Target: NADPH-dependent F420 reductase, a bacterial protein: MRIGILGCGHIGKTLVRTLSAAGHEVKVANSRGPETIPSDVLSSGGRAVNVEEAVKDVEALILSIPLNRIPNVAPMIASVPSDTVIIDTSNYYPARDNKIDAIEAGKVESVWVSEQLSRPIAKA
Starting antibody, heavy then light variable domain, each chain numbered sequentially from its first residue: VH: QVQLVQSGAEVKKPGSSVKVSCKASGYTLTNSFLNWVRQAPGQGLEWMGWIISELGVAYYNPKFKGRVTITADKSTSTAYMELSSLRSEDTAVYYCARYSSRSKDRYWGQGTTVTVSS VL: DIVMTQSPDSLAVSLGERATINCRSSQSLSNPKIAPSIEWYQQKPGQPPKLLIYKVSNRYSGVPDRFSGSGSGTDFTLTISSLQAEDVAVYYCFHIFGSLYTFGGGTKVEIK

Modelled complex:
């Protein structure tokens, strides 16, 4: 599969390694630029790219960023084709990350993410 | 040559569960989305859900929420669809189907007839 | 939830005449930056469906030129420009929107 990954934390790094080792075509991006992604993350394959390239021409796009950062990437995801599946692996950690008022008021996390991205998403 | 081979026909009682298998050969199950689609006698096609077996990630048609579970075993290249709390209206042919990302090919299993009757 | 409504439910067309099948989504699929993801399938009795058209208007490999797809927004069309005997089947539109997929109700095409 052609796979894009946004975020290169612990989960994102593991996904790059395992999916690349399985023979998938993997592109990974973070907010700081491709040069900041350690070379050992790519040891099983994959390419470090910018966000625009990571979301381009992929069958699945995996979000592995803090949940409160989803609005920041939403503009770049708005142009992703309707037949690309978006998979959210993000966890809500308000003590570490900023609170999200709608979720604090009772909104389900996956519904909130789907609203920010204006499309259905799969939760991992 | 890519093939999807499904398990045999089943007759079930209302309230029970059915688990249909779909074995892939000629390619790795992990290269695409595997879909489950059903068709009741004389009725249209109805999408039930998909799985990405590499990630263990599944998505379901909300119509079946709570009754359908789609899983995959990568070591045997086999996907499964389990439908619980069966009713007579669940009588249908159940298909697995996959999408090839490069060739746009669609591969369909032969179908599995599930009959729910008392 | 997205509902895909097909019309007509059945259609009788003379050999060599044009057959037109419509599909309407309950939500707009037009985005200036996003191509709609509508597929068309043909199904004959006792067989699984076969892909005809993907991404609104692209013919799948081996599909005759008499099959064409078009549409935008909420309205999509499959056209068979000159109906042949082998085209007698049920036709389905299929909508792909991110993780959510939906079939239309189907249109039975018969020879008049």
């Amino acid at each position: 599969m052609r796979i894009g990954i946004l975020g290169c934390g612990h989960i994102g790094k593991t996904l790059v390694r395992t999916l690349s080792a399985a023979g998938h075509e993997v592109k990974v991006a973070n907010s700081r630029g491709p040069e900041t992604i350690p070379s050992d993350v790519l040891s099983s394959g994959g390419r470090a790219v910018n966000v625009e390239e990571a979301v381009k021409d992929v069958e699945a796009l995996i979000l592995s960023i803090p949940l409160n950062r989803i609005p920041n990437v939403a503009p770049m995801i708005a142009s992703v084709p309707s037949d690309t599946v978006i998979i959210d692996t993000s966890n809500y950690y308000p003590a570490r990350d900023n609170k999200i008022d709608a979720i604090e008021a009772g909104k389900v996390e996956s519904v909130w993410v789907s609203e920010q991205l204006s499309r259905p998403i799969a939760k991992a | 040559q890519v093939q999807l081979v499904q398990s045999g026909a089943e007759v079930k009682k209302p309230g029970s569960s059915v688990k249909v298998s779909c074995k892939a050969s000629g390619y790795t199950l992990t290269n695409s989305f595997l879909n489950w689609v059903r068709q009741a006698p004389g009725q249209g096609l109805e999408w039930m859900g998909w799985i990405i077996s590499e990630l263990g990630v599944a998505y379901y048609n909300p119509k079946f929420k709570g009754r359908v579970t789609i899983t995959a075993d990568k070591s045997t290249s086999t996907a499964y669809m389990e439908l619980s709390s069966l009713r007579s209206e669940d009588t249908a042919v159940y298909y697995c189907a996959r999408y090839s990302s490069r060739s746009k090919d669609r591969y369909w299993g032969q179908g599995t007839t599930v009959t729910v009757s008392s | 939830d997205i509902v895909m409504t097909q019309s007509p439910d059945s259609l009788a067309v003379s050999l060599g005449e044009r057959a037109t099948i419509n599909c309407r989504s309950s939500q707009s699929l037009s985005n200036p930056k996003i191509a709609p993801s509508i597929e068309w399938y043909q199904q004959k009795p006792g067989q699984p469906p076969k892909l005809l058209i993907y991404k609104v208007s692209n013919r799948y490999s081996g599909v005759p030129d008499r099959f064409s797809g078009s549409g935008s927004g909420t309205d999509f069309t499959l056209t068979i420009s000159s109906l042949q005997a082998e085209d007698v089947a049920v036709y389905y539109c299929f909508h792909i929107f991110g993780s959510l997929y939906t079939f239309g109700g189907g249109t039975k095409v018969e020879i008049k």
All structures here are computed, and every claim about binding comes from a structure prediction model, not from a laboratory measurement.

What happens if the variant heavy S103A/light S37P replaces two serines in the starting antibody? Heavy Ser103, in CDR-H3, makes no lasting contact with the target. Light Ser37, in CDR-L1, forms a hydrogen bond through its backbone to target Ser82 and rests against target Asp83.

Result: The pair is predicted to be severely damaging, so the starting antibody remains the incumbent. The model finds no trustworthy placement for this variant, which leaves no new contacts to read. Proline's rigid ring restricts the backbone, and that may suit light position 37 poorly, since the backbone itself bonds to the target there. The two mutations are not separated, however.

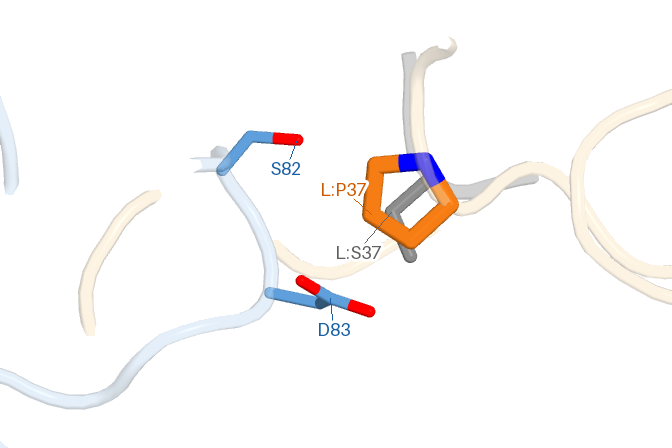
Light S37P, with the old side chain in gray, the new one in orange and target residues Ser82 and Asp83 in blue, the variant laid onto the earlier pose. Each close-up shows one of several predicted models, with close polar atoms joined by dashes; the text follows the consensus of the predictions, so the two can differ.

Does light I34V, which trims one carbon from a greasy side chain in CDR-L1, help or hurt? Light Ile34 lies against target Ala78, Ser79, Pro81 and Ser82.

Result: The mutation is predicted to be advantageous, and the variant becomes the incumbent. Light Val34 still covers target Ser79, Pro81 and Ser82 but gives up Ala78. Perhaps the slightly smaller side chain fits this stretch more comfortably while staying hydrophobic. The contact list alone, one residue shorter, would not have foretold the gain.

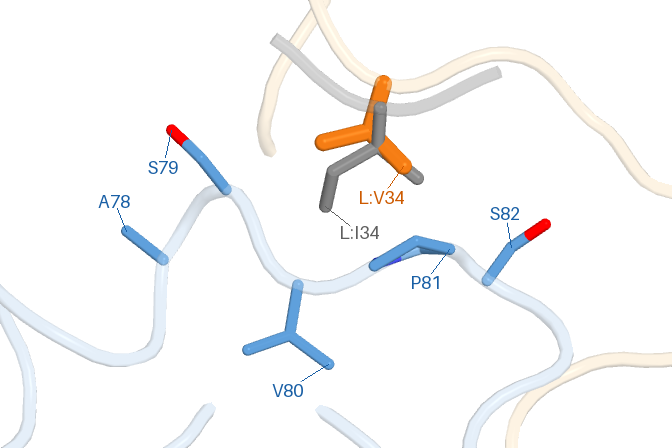
Light I34V beside target residues Ala78, Ser79, Val80, Pro81 and Ser82.

How does the incumbent respond to heavy R102S/light I96L? Heavy Arg102, in CDR-H3, forms salt bridges with target Asp57 and Asp83, and hydrogen bonds to Thr84 and to the backbone of Val58. It also packs against Glu59, although it sits near the like-charged Arg2. Light Ile96, in CDR-L3, packs on target Asp83.

Result: Predicted affinity falls steeply, and the incumbent stays. No reliable pose emerges for the variant. Serine is short and uncharged, so it cannot replace arginine's salt bridges, which is a likely part of the problem. Light I96L is a much milder change of shape, but its share in the loss is untested.

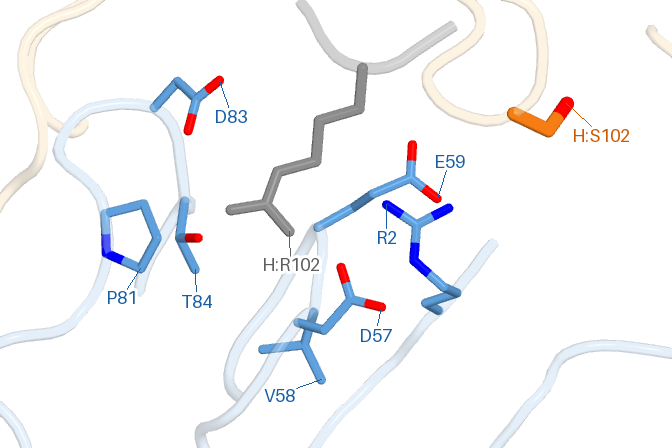
Heavy R102S laid onto the earlier pose, near target residues Arg2, Asp57, Val58, Glu59, Asp83 and Thr84.

Can heavy position 52, in CDR-H2, take a charge? The variant carries I52R alone. Heavy Ile52 only grazes target Met1 and Ile87.

Result: This is a far poorer predicted binder, and the incumbent is kept. Again the model offers no dependable pose. The old contacts are slight, so they do not account for the size of the drop. A reasonable inference is that a long, charged side chain is unwelcome beside two hydrophobic target residues.

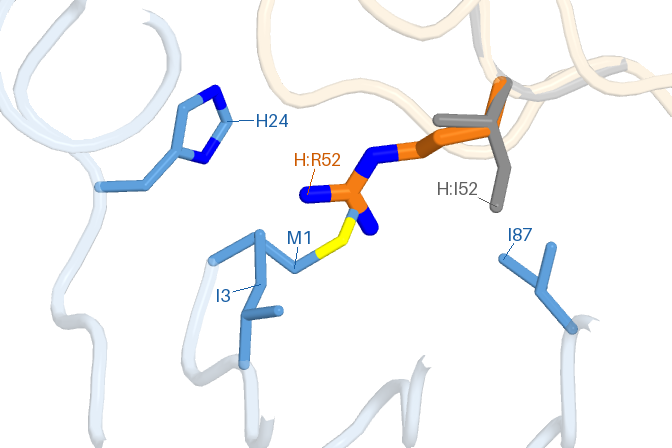
Heavy I52R laid onto the earlier pose, near target residues Met1, Ile3, His24 and Ile87.

What if both chains change a phenylalanine, as in heavy F33L/light F97W? Heavy Phe33, in CDR-H1, packs on target Val85. Light Phe97, in CDR-L3, packs on target Arg119 and Pro120.

Result: The variant is expected to be a stronger binder and takes over as the incumbent. Heavy Leu33 now merely brushes Val85, while light Trp97 covers Ser82 as well as Arg119 and Pro120. Elsewhere, heavy Arg102 comes to pack on target Arg2. Tryptophan's larger aromatic surface may explain the benefit, but the mutations arrive together and neither can claim it.

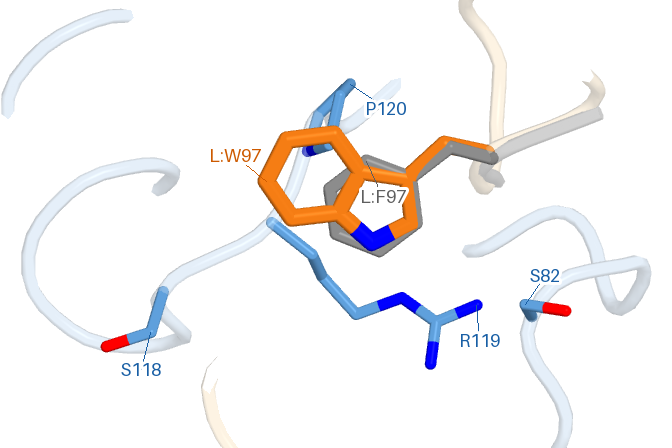
Light F97W beside target residues Ser82, Ser118, Arg119 and Pro120.

Does heavy N31R/A58T improve the incumbent or weaken it? Heavy Asn31, in CDR-H1, lightly touches target Met1 and His24. Heavy Ala58, in CDR-H2, has no steady contact with the target.

Result: Predicted affinity rises, and this variant is the new incumbent. The side chain of heavy Arg31 hydrogen-bonds to the backbone of target Ala22 and Gly23 and packs on Gly23. Heavy Thr58 just reaches Ala122. Arginine's length and polarity probably allow the new bonds, though the pair was not split to show which mutation matters.

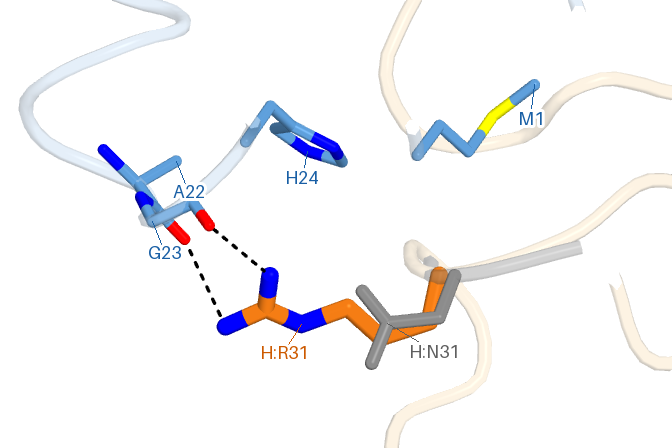
Heavy N31R beside target residues Met1, Ala22, Gly23 and His24.

What follows from heavy Y59L/light G98E? Heavy Tyr59, in CDR-H2, packs on target Ile121 and Ala122. Light Gly98, in CDR-L3, shares a backbone-to-backbone hydrogen bond with target Ser82.

Result: The combination is expected to hurt badly, and the incumbent holds its place. Heavy Leu59 scarcely meets Ile121 and Ala122. Light Glu98 keeps the backbone bond and adds packing on Ser82, Arg119 and Pro120; light Leu29 and light Ser99 also gain packing, on Ser82 and Val85. Against that, heavy Glu54 loses its packing on Leu19 and its hydrogen bond to His24, and light Lys55 loses its salt bridge with Asp83. Leucine has no aromatic ring to spread over the surface, which may contribute, but the blame cannot be divided between the mutations.

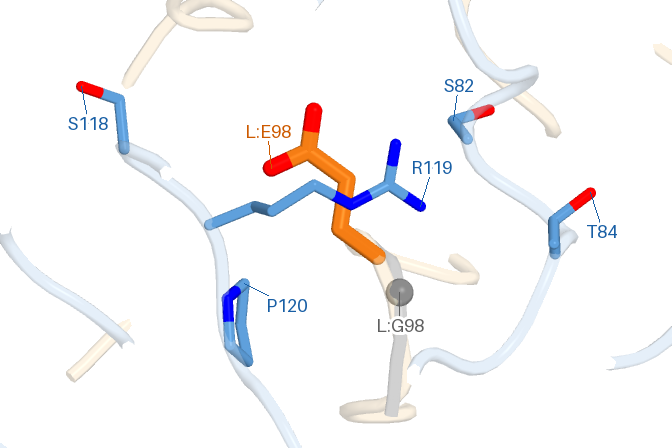
Light G98E beside target residues Ser82, Thr84, Ser118, Arg119 and Pro120.

Is a positive charge enough at heavy position 102, and can light position 98 carry one? The variant is heavy R102K/light G98K. In the incumbent, heavy Arg102 forms a salt bridge with target Glu25 while lying near Arg2, and light Gly98 keeps its backbone bond to Ser82.

Result: A large drop in predicted affinity follows, and the incumbent is unchanged. Heavy Lys102 has no steady contact at all. Light Lys98 retains the backbone bond and packs on Arg119 and Pro120. Light Ser37 now packs on Asp83, and light Ile96 gains a backbone hydrogen bond to Ser82. Lost are heavy Glu54's packing on Leu19 and His24 and light Ser30's hydrogen bond to the backbone of Ser118. The missing salt bridge is a plausible cause, but light G98K may be equally responsible.

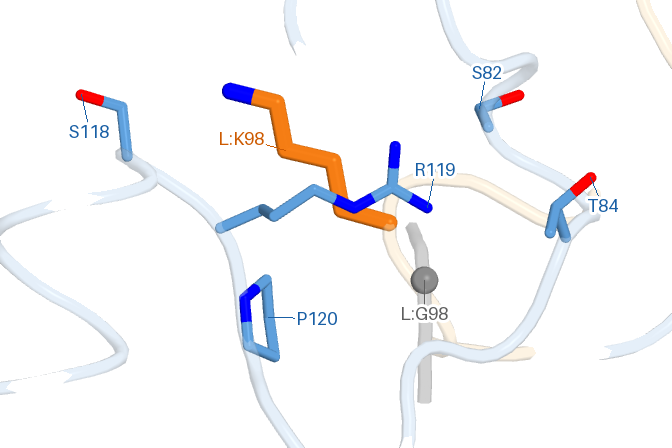
Light G98K beside target residues Ser82, Thr84, Ser118, Arg119 and Pro120.

How much do two lightly placed residues matter? Here the variant is heavy S32T/light P36A. Heavy Ser32, in CDR-H1, grazes target Met1, and light Pro36, in CDR-L1, grazes target Ser82.

Result: Both mutations together are predicted to be tolerated, with practically no change, and the incumbent stays. Heavy Thr32 and light Ala36 keep the same faint contacts. Threonine is polar and only a little larger than serine, so a small effect on that side is unsurprising.

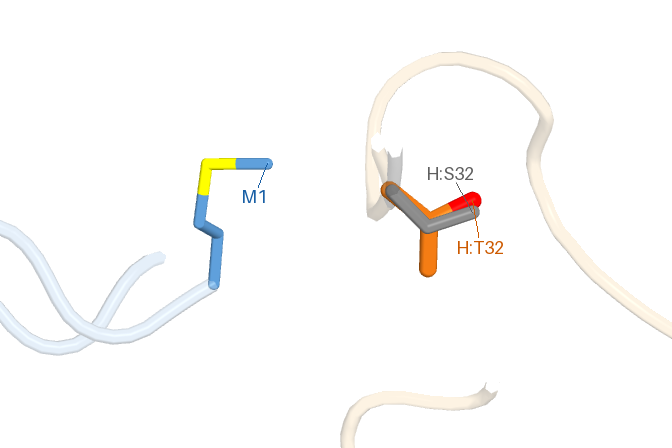
Heavy S32T beside target residue Met1.

Does adding two prolines to the light chain, A35P/S99P, stiffen the site usefully or spoil it? Light Ala35, in CDR-L1, hydrogen-bonds through its backbone to target Ser82. The side chain of light Ser99, in CDR-L3, hydrogen-bonds to the backbone of Pro120.

Result: This is a poorer predicted binder, and the incumbent remains. Light Pro35 keeps its bond to Ser82. Light Pro99 packs on Pro120, Ile121 and Ala122, but heavy Tyr59 no longer packs on Ile121, nor light Leu100 on Pro120. Proline lacks serine's hydroxyl and so cannot make the old side-chain bond, which may be part of the cost.

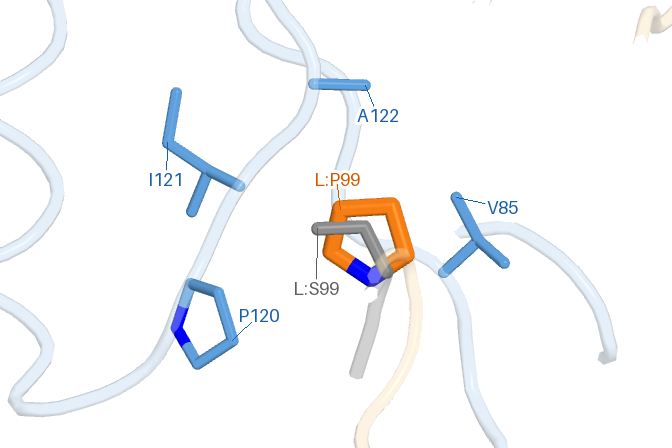
Light S99P beside target residues Val85, Pro120, Ile121 and Ala122.

Would arginine serve at light position 31, in CDR-L1? The variant has light N31R only. The side chain of light Asn31 hydrogen-bonds to the backbone of target Ala78.

Result: Predicted affinity barely moves, so the incumbent is retained. Light Arg31 finds no steady partner, and light Ser30 loses its bond to the backbone of Ser118. In return, heavy Ser101 hydrogen-bonds to target Arg2, and light Lys33 packs on Ala78 and Ser79. These gains may offset the losses.

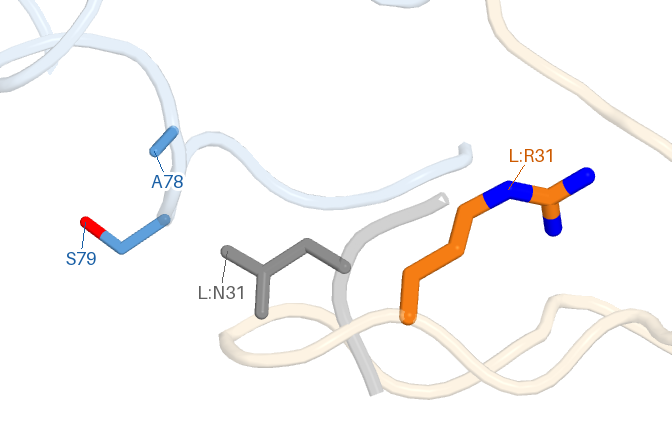
Light N31R beside target residues Ala78 and Ser79.

What does light P36A do on its own? In the incumbent, light Pro36 makes only a faint contact with target Ser82.

Result: The mutation is expected neither to help nor to hurt, and the incumbent stands. Light Ala36 touches Ser82 just as faintly. With so little contact at stake, the shape of this side chain seems to matter little.

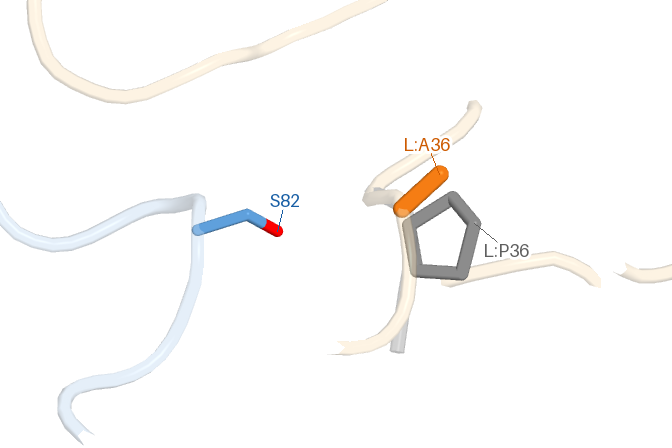
Light P36A beside target residue Ser82.

Can a greasy residue at the edge of CDR-L1 become acidic? The variant is light L29E, and light Leu29 only skims target Ser82.

Result: The change is predicted to be neutral, and the incumbent is not replaced. Light Glu29 has no steady contact. Light Ser99 gains packing on Pro120, while light Ser30 and light Asn31 lose their hydrogen bonds to the backbones of Ser118 and Ala78. Leucine had little contact to lose, but why the other losses carry no predicted cost is unclear.

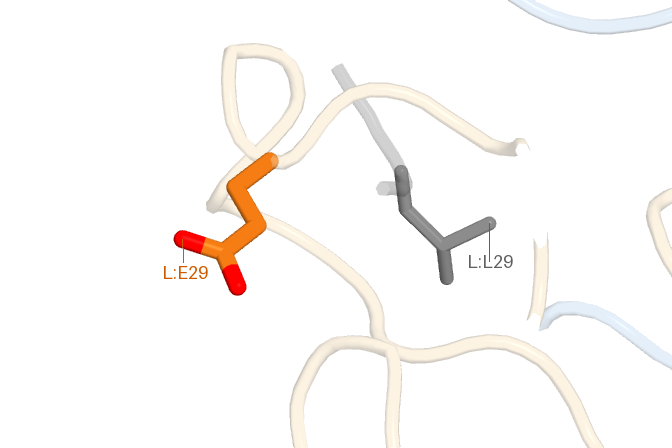
Light L29E, with the old binder laid onto the new pose and no target residue close enough to be drawn.

Are the bonds of heavy Arg31 essential? The variant is heavy R31Q/light A35P. Heavy Arg31 bonds to the backbone of target Ala22 and Gly23 and packs on Gly23; light Ala35 bonds through its backbone to Ser82.

Result: Predicted binding is about level with the incumbent, which therefore stays. Heavy Gln31 only grazes Met1, and light Pro35 only grazes Ser82. Light Asn31 also loses its bond to Ala78, while light Ser99 gains packing on Pro120. The contacts do not explain why so many losses cost so little.

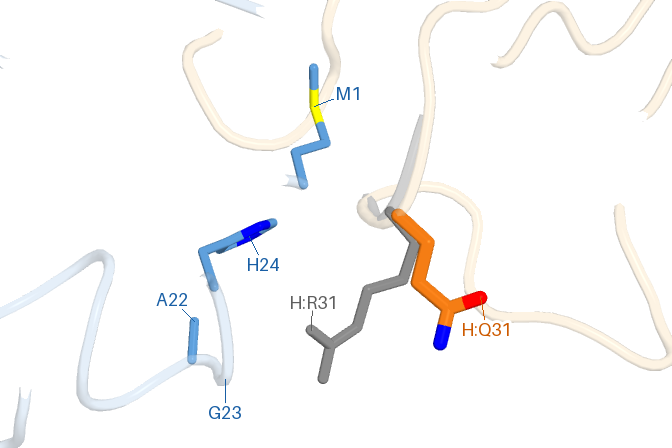
Heavy R31Q beside target residues Met1, Ala22, Gly23 and His24.

The best design overall is the incumbent that carries heavy N31R, F33L and A58T with light I34V and F97W, and it is predicted to bind far better than the starting antibody: VH: QVQLVQSGAEVKKPGSSVKVSCKASGYTLTRSLLNWVRQAPGQGLEWMGWIISELGVTYYNPKFKGRVTITADKSTSTAYMELSSLRSEDTAVYYCARYSSRSKDRYWGQGTTVTVSS VL: DIVMTQSPDSLAVSLGERATINCRSSQSLSNPKVAPSIEWYQQKPGQPPKLLIYKVSNRYSGVPDRFSGSGSGTDFTLTISSLQAEDVAVYYCFHIWGSLYTFGGGTKVEIK

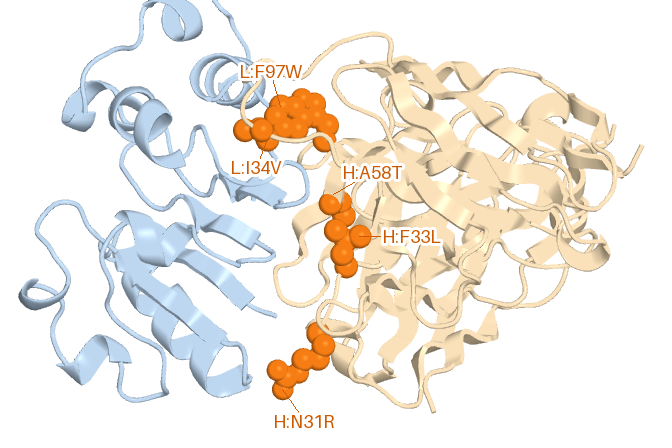
The whole final complex, with the target in pale blue, the binder in pale orange and the side chains that differ from the start as orange spheres.

What does this target want from a binder? The predictions favor a hydrophobic heavy CDR-H2: Trp50, Ile52, Leu55, Val57 and Tyr59 meet a largely greasy surface that includes Leu19, Ile62, Val85, Ile87 and Ile121. Arginine at heavy 52 is the clearest thing to avoid, because it was tried alone. An aromatic residue at heavy 59 looks preferable to leucine, though that test was shared with light G98E.

At heavy 102, the predictions favor arginine, which can pair with acidic target residues. Serine and lysine both accompany large predicted losses, each alongside a second mutation. Arginine at heavy 31 arrives with a gain, yet glutamine is tolerated in a paired test, so its bonds look useful rather than essential.

On the light chain, the target's Ser82 region favors a close backbone approach. Glycine at 98 looks safest, since glutamate and lysine both coincide with large losses even though the backbone bond survives. Valine at 34 is supported by a test of its own, and tryptophan at 97 by a paired one. Proline at 37 is best avoided, with the same caution about pairing. Proline at 99 is also suspect: light A35P appears in a poorer variant with it and in a neutral one without it. Light positions 29, 31 and 36 tolerate the single changes tried, which makes them the freer places to vary.